# Reshaping a nanobody against nucleoid-associated protein A2Y83_04975

The target was A2Y83_04975, a bacterial nucleoid-associated protein. Its site consisted mainly of a methionine-rich helix and neighbouring loops. Binding was never measured: all structures and outcomes here were computed predictions.

Target sequence: MFNKLKQFKDMRDQAKQMQNALSKETAEGTGAWGKVKVTMDGNMEIIKLEIADEMMANKEKLADGIKDAHKDAMKRIQKIMAKKMQEMGGFGNFPWLS

Starting nanobody: QVQLQESGGGLVQAGGSLRLSCAASGTGFIILASGWYRQAPGKEREFVATIFSAGVTAYADSVKGRFTISRDNAKNTVYLQMNSLKPEDTAVYYCAVVAKLTGSLKGALLYWGQGTQVTVSS

Predicted structure:
Amino acid sequence: MFNKLKQFKDMRDQAKQMQNALSKETAEGTGAWGKVKVTMDGNMEIIKLEIADEMMANKEKLADGIKDAHKDAMKRIQKIMAKKMQEMGGFGNFPWLS
Amino acid sequence: QVQLQESGGGLVQAGGSLRLSCAASGTGFIILASGWYRQAPGKEREFVATIFSAGVTAYADSVKGRFTISRDNAKNTVYLQMNSLKPEDTAVYYCAVVAKLTGSLKGALLYWGQGTQVTVSS
């Protein structure tokens, strides 16, 4: 028998714990041969964008570089998160997620 | 708000297969990860599988090689293909989704479905 009020409160607290834990994981992706770099956290938020000065000369190449760096960062952060879930037995074996 | 509806549970004999579905509905959200958890009577809820937005997957050791998570982005639906089922797989299976609401200043949130019963008889 479960307590619905307790389950609701526990789910909310676990969601906040997950958001906090995910924000502590970061990964960097690159584009344009390293001239564009995106750093992303586990909430899929971009927390840093670095653009080499020479990329400012060509708007189209810069845009492509940003897209590539973002895609690379997304893949890298998700691989880190997948490893953590496998090592920790997923959300059910950790105090920060449900 | 994101609402989740599981389906596909039921009774199956050991060695059999089931396919669970979880449809996400609502407006104004981006799904970052979808997954399945299960809870057997008298036990804590445990992780089964997850799939991230870029297609990266993770599985509990107890289901690796037998269960496969996949998704259909057009339908906002995640699936769990369960093969070679064992009596120990008997549980209520819950869909879970990590989603960010469009326009929200808050980060991603975890949403849960109501659960679907899977019973594996020997």

Residues are numbered sequentially along each chain, not by an antibody scheme.

In the starting design, the first lead, CDR2 lay along the target helix from Gln78 to Gln86. Framework residues Tyr37 and Phe47 met the target loop from Gly89 to Phe91, while binder Leu32 rested on target Met44.

## Mutant 1: A54G and A58D

With A54G and A58D, predicted binding was weaker. Binder Ala54 had made a backbone hydrogen bond to target Gln78, and Ala58 had rested on target Ala82 and Gln86. The mutant could not be placed reliably. A looser backbone or a partly buried charge may have been responsible.

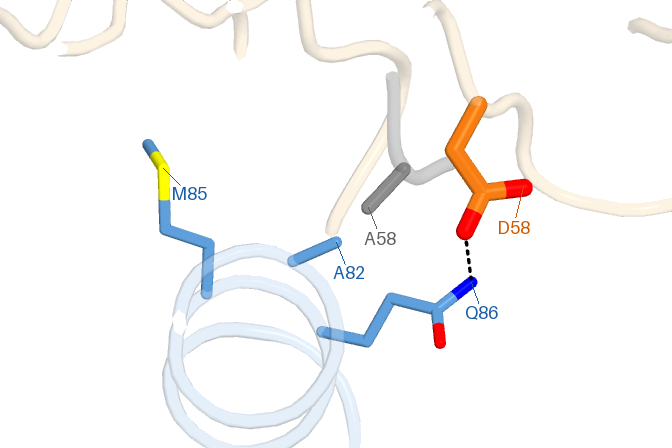
A58D near target Ala82, Met85 and Gln86, with the old side chain gray, the new one orange and target residues blue. Only one of the repeated predictions is pictured each time, with dashes for its possible hydrogen bonds; only those that persist from model to model count as bonds in the text.

## Mutant 2: L110F

L110F left predicted binding essentially unchanged. In CDR3, Leu110 had grazed target Ala15, whereas phenylalanine packed against target Met18. Aromatic rings generally suit methionine, but this contact brought no clear benefit, and the replacement was not kept.

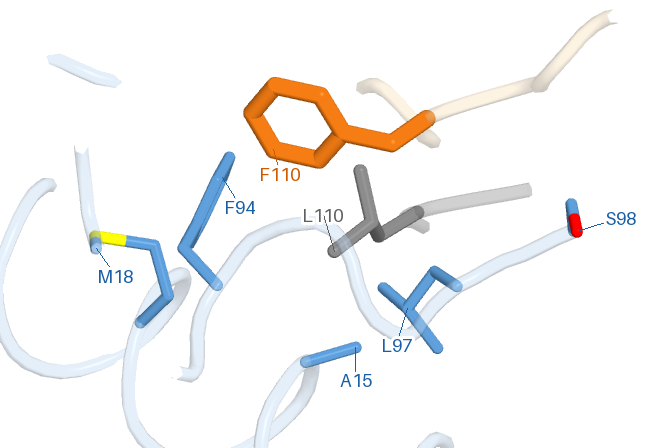
L110F with target Ala15, Met18, Phe94 and Leu97.

## Mutant 3: K100W and L109V

The modelled interface deteriorated with K100W and L109V. Binder Lys100 had formed a salt bridge with target Glu45, and Leu109 had only brushed target Ala15. No dependable pose emerged. Exchanging a charge for a bulky ring was a plausible cause, although the two replacements were not separated.

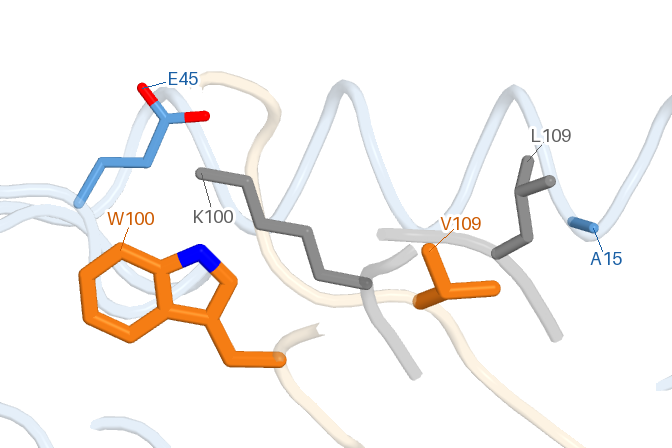
K100W and L109V with target Ala15 and Glu45.

## Mutant 4: F52H and T57L

F52H with T57L made the nanobody less likely to bind, by the model. Binder Phe52 had lain across target Gln78, Met81, Ala82 and Met85, while Thr57 scarcely reached Ala82. The mutant's position was uncertain, but histidine may have been too polar for this largely hydrophobic patch.

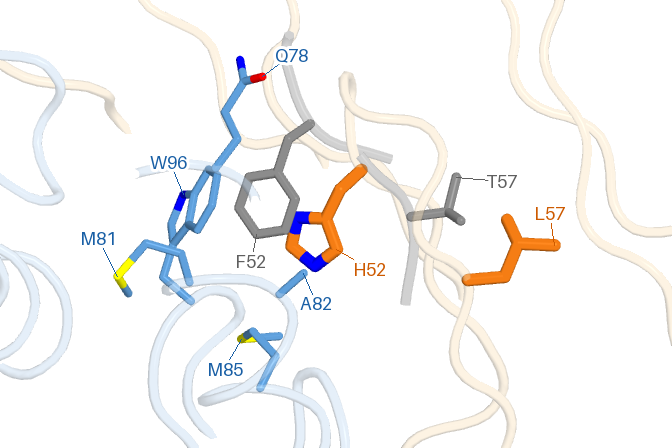
F52H and T57L with target Gln78, Met81, Ala82 and Met85.

## Mutant 5: L32Y, F52S, G107N and L110E

Predicted binding weakened after L32Y, F52S, G107N and L110E, and no pose was convincing. Binder Leu32 had contacted target Met44 and Phe52 had covered the helix, whereas Gly107 and Leu110 were peripheral. Losing the ring at position 52 was a likely cost, though any of the four could have contributed.

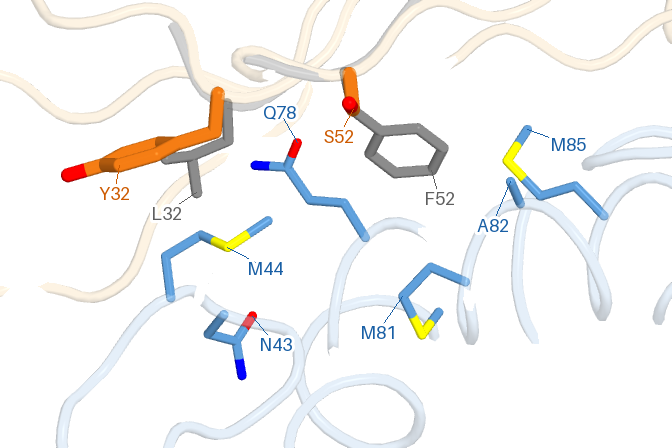
F52S and L32Y laid onto the earlier design's pose, near target Met44, Gln78, Met81 and Met85.

## Mutant 6: S53N, G55A, A108T and L109S

Together, S53N, G55A, A108T and L109S gave weaker predicted binding. Binder Ser53 had hydrogen-bonded to target Gln78, and the other three had made only glancing contacts. Asparagine may have disturbed that bond, but there was no trustworthy pose in which to check.

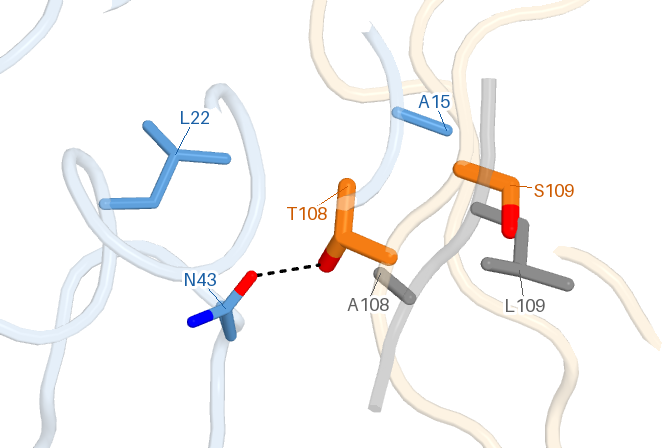
A108T and L109S with target Ala15, Leu22 and Asn43.

## Mutant 7: G55H and Y59F

The mutant carrying G55H and Y59F was less likely to bind, by the model, and its placement was unresolved. Binder Gly55 and Tyr59 had only skimmed target Gln78 and Gln86, respectively, so contacts explained little. The CDR2 turn may have needed glycine's conformational freedom.

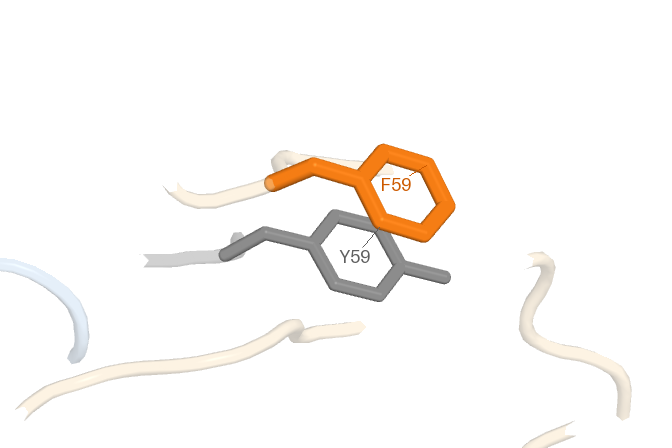
Y59F, with no target residue near enough to be drawn.

## Mutant 8: A58V

A58V made no appreciable difference to predicted binding. Valine retained alanine's contacts with target Ala82 and Gln86 and added Met85. However, the pose shifted, separating binder Leu32 from target Met44 and binder Lys100 from target Glu45. These losses may have offset the gain, and the current lead stood.

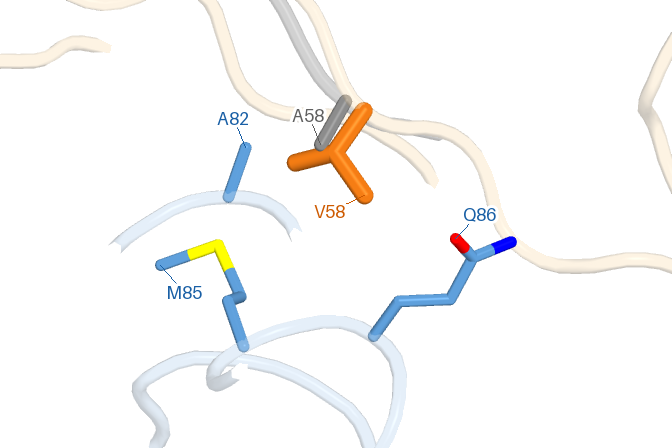
A58V with target Ala82, Met85 and Gln86.

## Mutant 9: F52Y and L109I

With F52Y and L109I, the modelled interface deteriorated, leaving no reliable pose. Tyrosine added a hydroxyl to the ring that had faced target Met81 and Met85, and burying such a group without a partner is usually costly. That seemed likelier to matter than the change at binder Leu109, which had hardly touched the target.

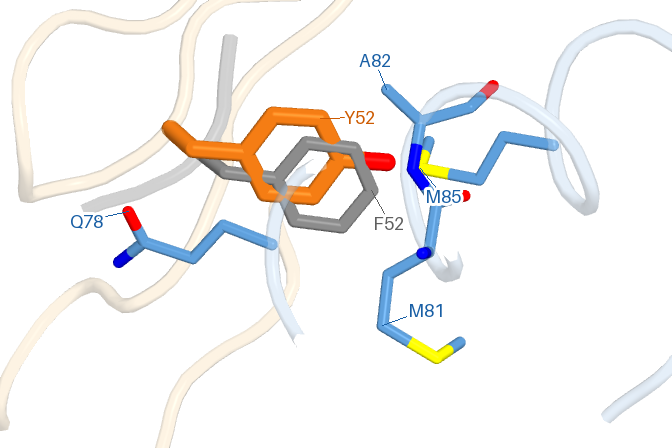
F52Y with target Gln78, Met81, Ala82 and Met85.

## Mutant 10: S53Q

S53Q alone weakened predicted binding. Serine had hydrogen-bonded to target Gln78, and the mutant could not be positioned with confidence. Glutamine can also form hydrogen bonds, so its greater length was probably the difficulty. The starting design remained the current lead.

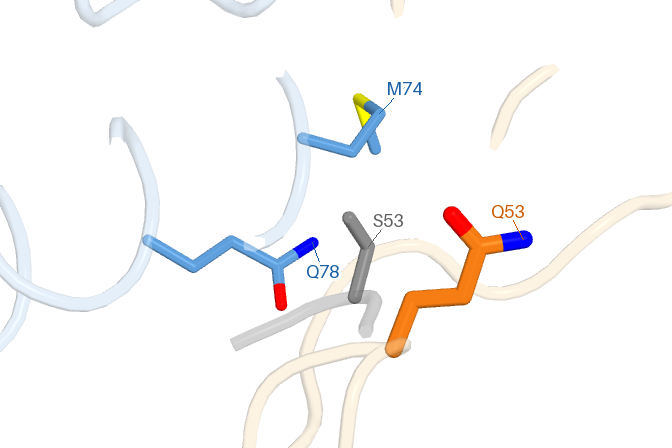
S53Q with target Met74 and Gln78.

## Mutant 11: A33F

The modelled interface improved with A33F. In CDR1, Ala33 had made no consistent contact, whereas phenylalanine reached target Leu22, Met81, Met85 and Phe91, apparently filling a hydrophobic gap. As the pose shifted, target Gln86 lost its contact with binder Ala58 but gained a hydrogen bond with binder Asp61, and binder Leu109 settled against target Ala15. This mutant became the current lead.

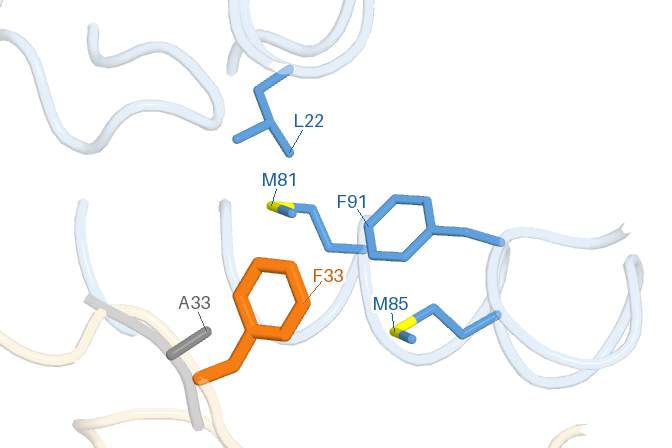
A33F with target Leu22, Met81, Met85 and Phe91.

## Mutant 12: Y59F, K100A, G103T and L110F

Predicted binding was stronger with Y59F, K100A, G103T and L110F, and all four were carried forward. In a shifted pose, binder Phe110 met target Leu97, where leucine had met Trp96. Binder Thr103 came within grazing distance of target Met44 and Met74, and its neighbour Ser104 gained a hydrogen bond to the backbone of target Asn43.

Binder position 59 lost its backbone hydrogen bond to target Gln86, and position 100 its salt bridge to target Glu45. That bridge was evidently dispensable here, but no single replacement could be credited with the gain.

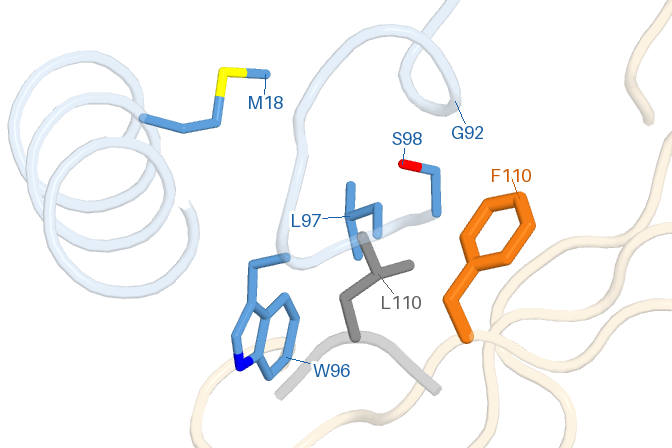
L110F with target Met18, Trp96, Leu97 and Ser98.

## Mutant 13: L32Q, T57V, S104D and A108Y

L32Q, T57V, S104D and A108Y made predicted binding far weaker. Binder Tyr108 gained contacts with target Gln19, Leu22 and Asn43, and position 57 stayed marginal. But the pose moved, binder Gln32 kept little contact with target Met44, and binder residues 104 and 105 lost their hydrogen bonds to the target's Asn43–Glu45 loop. Glu45 may have repelled the new aspartate, or the tyrosine may have displaced CDR3.

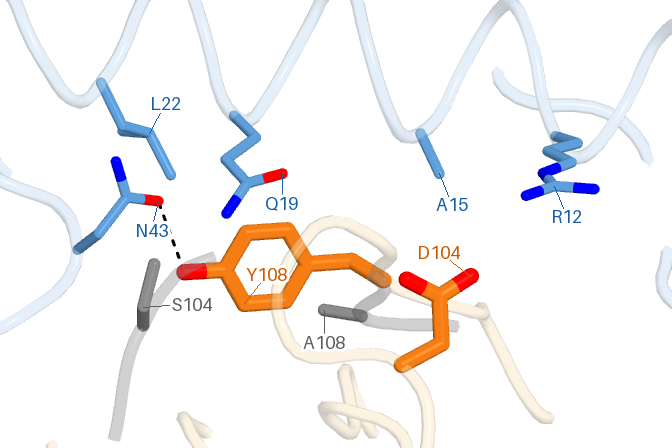
A108Y and S104D near target Gln19, Leu22 and Asn43, with the old binder laid onto the new pose.

## Mutant 14: F33A, A100K, K106R and F110L

Combining the reversions F33A, A100K and F110L with K106R made binding less likely, by the model. Binder Lys100 regained its salt bridge to target Glu45, while position 106 lost contact with that glutamate. In the altered pose, binder Ala33 and Leu110 both met target Trp96, but target Phe91 lost its packing with position 33 and its hydrogen bond with binder Tyr37. The restored bridge apparently could not compensate for the other changes.

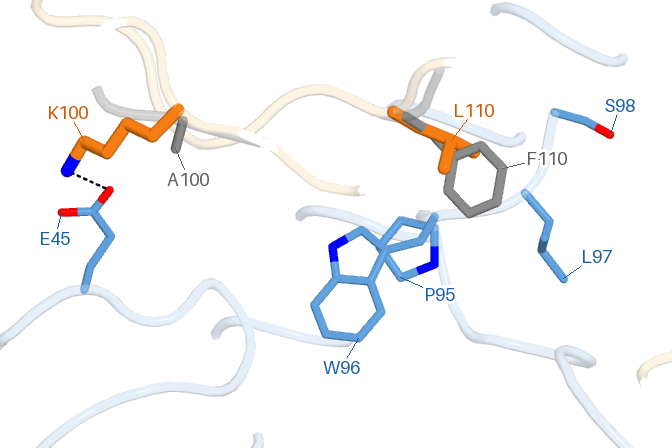
F110L and A100K near target Glu45, Trp96 and Leu97, with the old binder laid onto the new pose.

## Mutant 15: G28N and S53T

With G28N and S53T, the nanobody was more likely to bind, by the model, and became the current lead. Binder Thr53 kept serine's hydrogen bond to target Gln78 and added a backbone one, while position 28 remained away from the target. Elsewhere, binder Phe33 picked up target Met81, and binder Asp61 bonded to target Gln86 again. Threonine may have steadied the loop while keeping a short reach, although it was not tested alone.

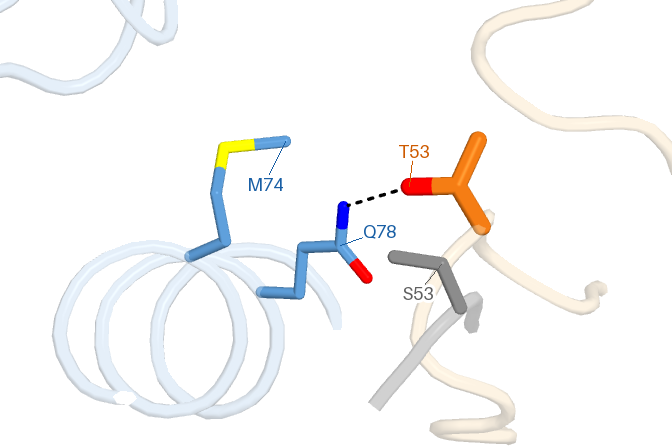
S53T with target Met74 and Gln78.

## Mutant 16: F52H and T103F

The modelled interface deteriorated sharply with F52H and T103F, and no credible pose remained. Binder Phe52 had covered target Gln78, Met81 and Ala82, whereas Thr103 had only brushed target Asn43 and Met44. As in mutant 4, histidine seemed a poor substitute on the helix, though bulk at position 103 may also have hurt.

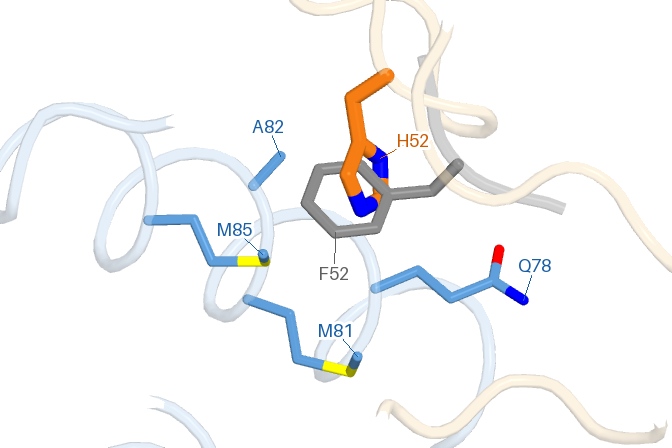
F52H with target Gln78, Met81, Ala82 and Met85.

## Mutant 17: A58V and V98A

A58V and V98A strengthened predicted binding, and both were kept. Binder Val58 spanned target Ala82, Met85 and Gln86, where alanine had reached only Ala82. Shortening binder Val98 removed its contact with target Met18. Meanwhile, binder Ala96 met target Trp96, and binder Phe59 gained a backbone hydrogen bond to target Gln86. Since A58V had been neutral in mutant 8, the benefit may have depended on V98A or on the replacements adopted in between.

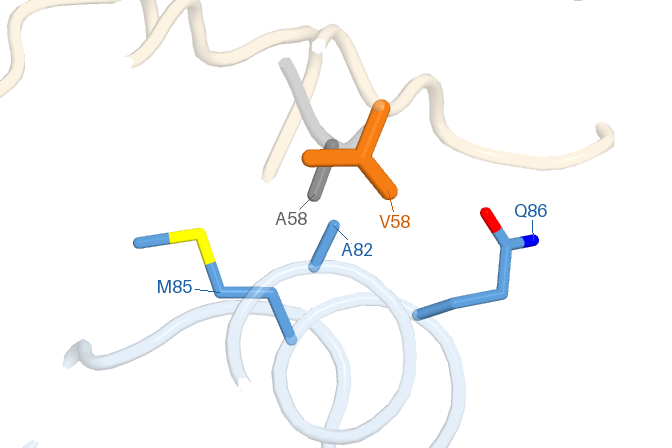
A58V with target Ala82, Met85 and Gln86.

## Mutant 18: F33I and G55L

Predicted binding was much weaker with F33I and G55L. Binder Phe33 had packed against target Met85 and Phe94, while isoleucine met Phe91 and Trp96 instead. The shifted pose also separated binder Phe47 and Val58 from target Met85. Isoleucine may have filled the ring's space poorly, and Leu55, which made no lasting contact, may have strained the CDR2 turn.

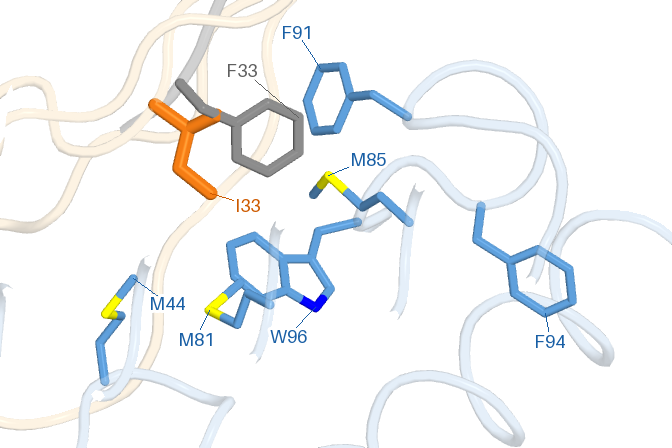
F33I with target Met85, Phe91, Phe94 and Trp96.

## Mutant 19: A54W and L105E

A54W and L105E left the nanobody far less likely to bind, by the model. Binder Ala54 had sat against target Lys75 and bonded to Gln78. Binder Leu105 had packed against target Asn43 and Met44, pairing backbones with Asn43. Without a reliable new pose, the causes could only be inferred: tryptophan may have crowded the helix, and glutamate may have put charge on a nonpolar surface.

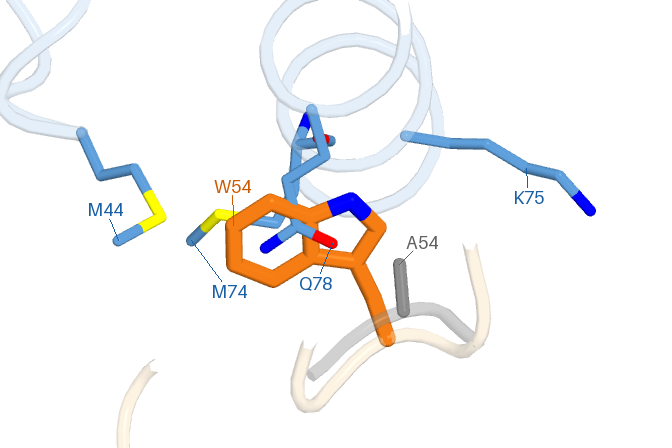
A54W laid onto the earlier design's pose, near target Met44, Met74, Lys75 and Gln78.

## The resulting design

Mutant 17 was the best design overall, with a confidently modelled interface and far stronger predicted binding than the start. It carried G28N, A33F, S53T, A58V, Y59F, V98A, K100A, G103T and L110F.

Final sequence: QVQLQESGGGLVQAGGSLRLSCAASGTNFIILFSGWYRQAPGKEREFVATIFTAGVTVFADSVKGRFTISRDNAKNTVYLQMNSLKPEDTAVYYCAVAAALTTSLKGALFYWGQGTQVTVSS

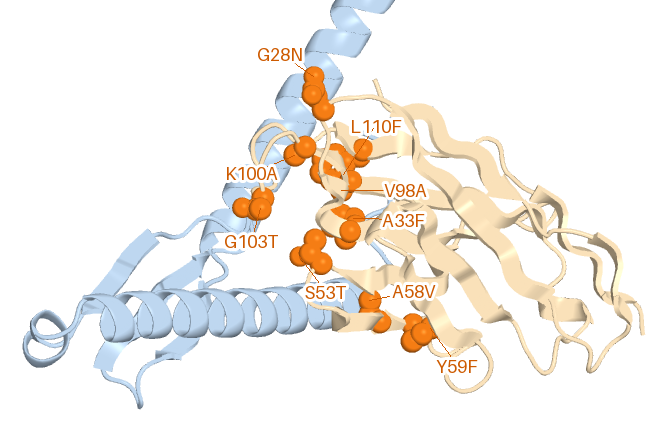
The whole final complex, with the target pale blue, the binder pale orange and side chains that differ from the start as orange spheres.

## What this target wants from a binder

The predictions favored hydrophobic cover around target Met85, supplied by binder Phe33, Phe47, Phe52 and Val58. Phenylalanine at position 33 had the clearest support, since it helped on its own. Beside target Gln78, they favored small binder residues: threonine or serine at 53, alanine at 54 and glycine at 55.

In CDR3, the favored design held the target's Asn43–Glu45 loop through a small hydrogen-bonding residue, Ser104, followed by hydrophobic Leu105 and by Lys106. The binder's aromatic Phe110 and Trp112 packed against the target's tail and paired backbones with its Leu97. A salt bridge from binder position 100 was not required.

The predictions disfavored longer amide side chains at binder position 53 and every mutant that replaced Phe52, Ala54 or Gly55. Mutants with acidic residues at 58, 104, 105 or 110 also fared poorly. Apart from S53Q, these warnings came from combined replacements, so each is less certain individually.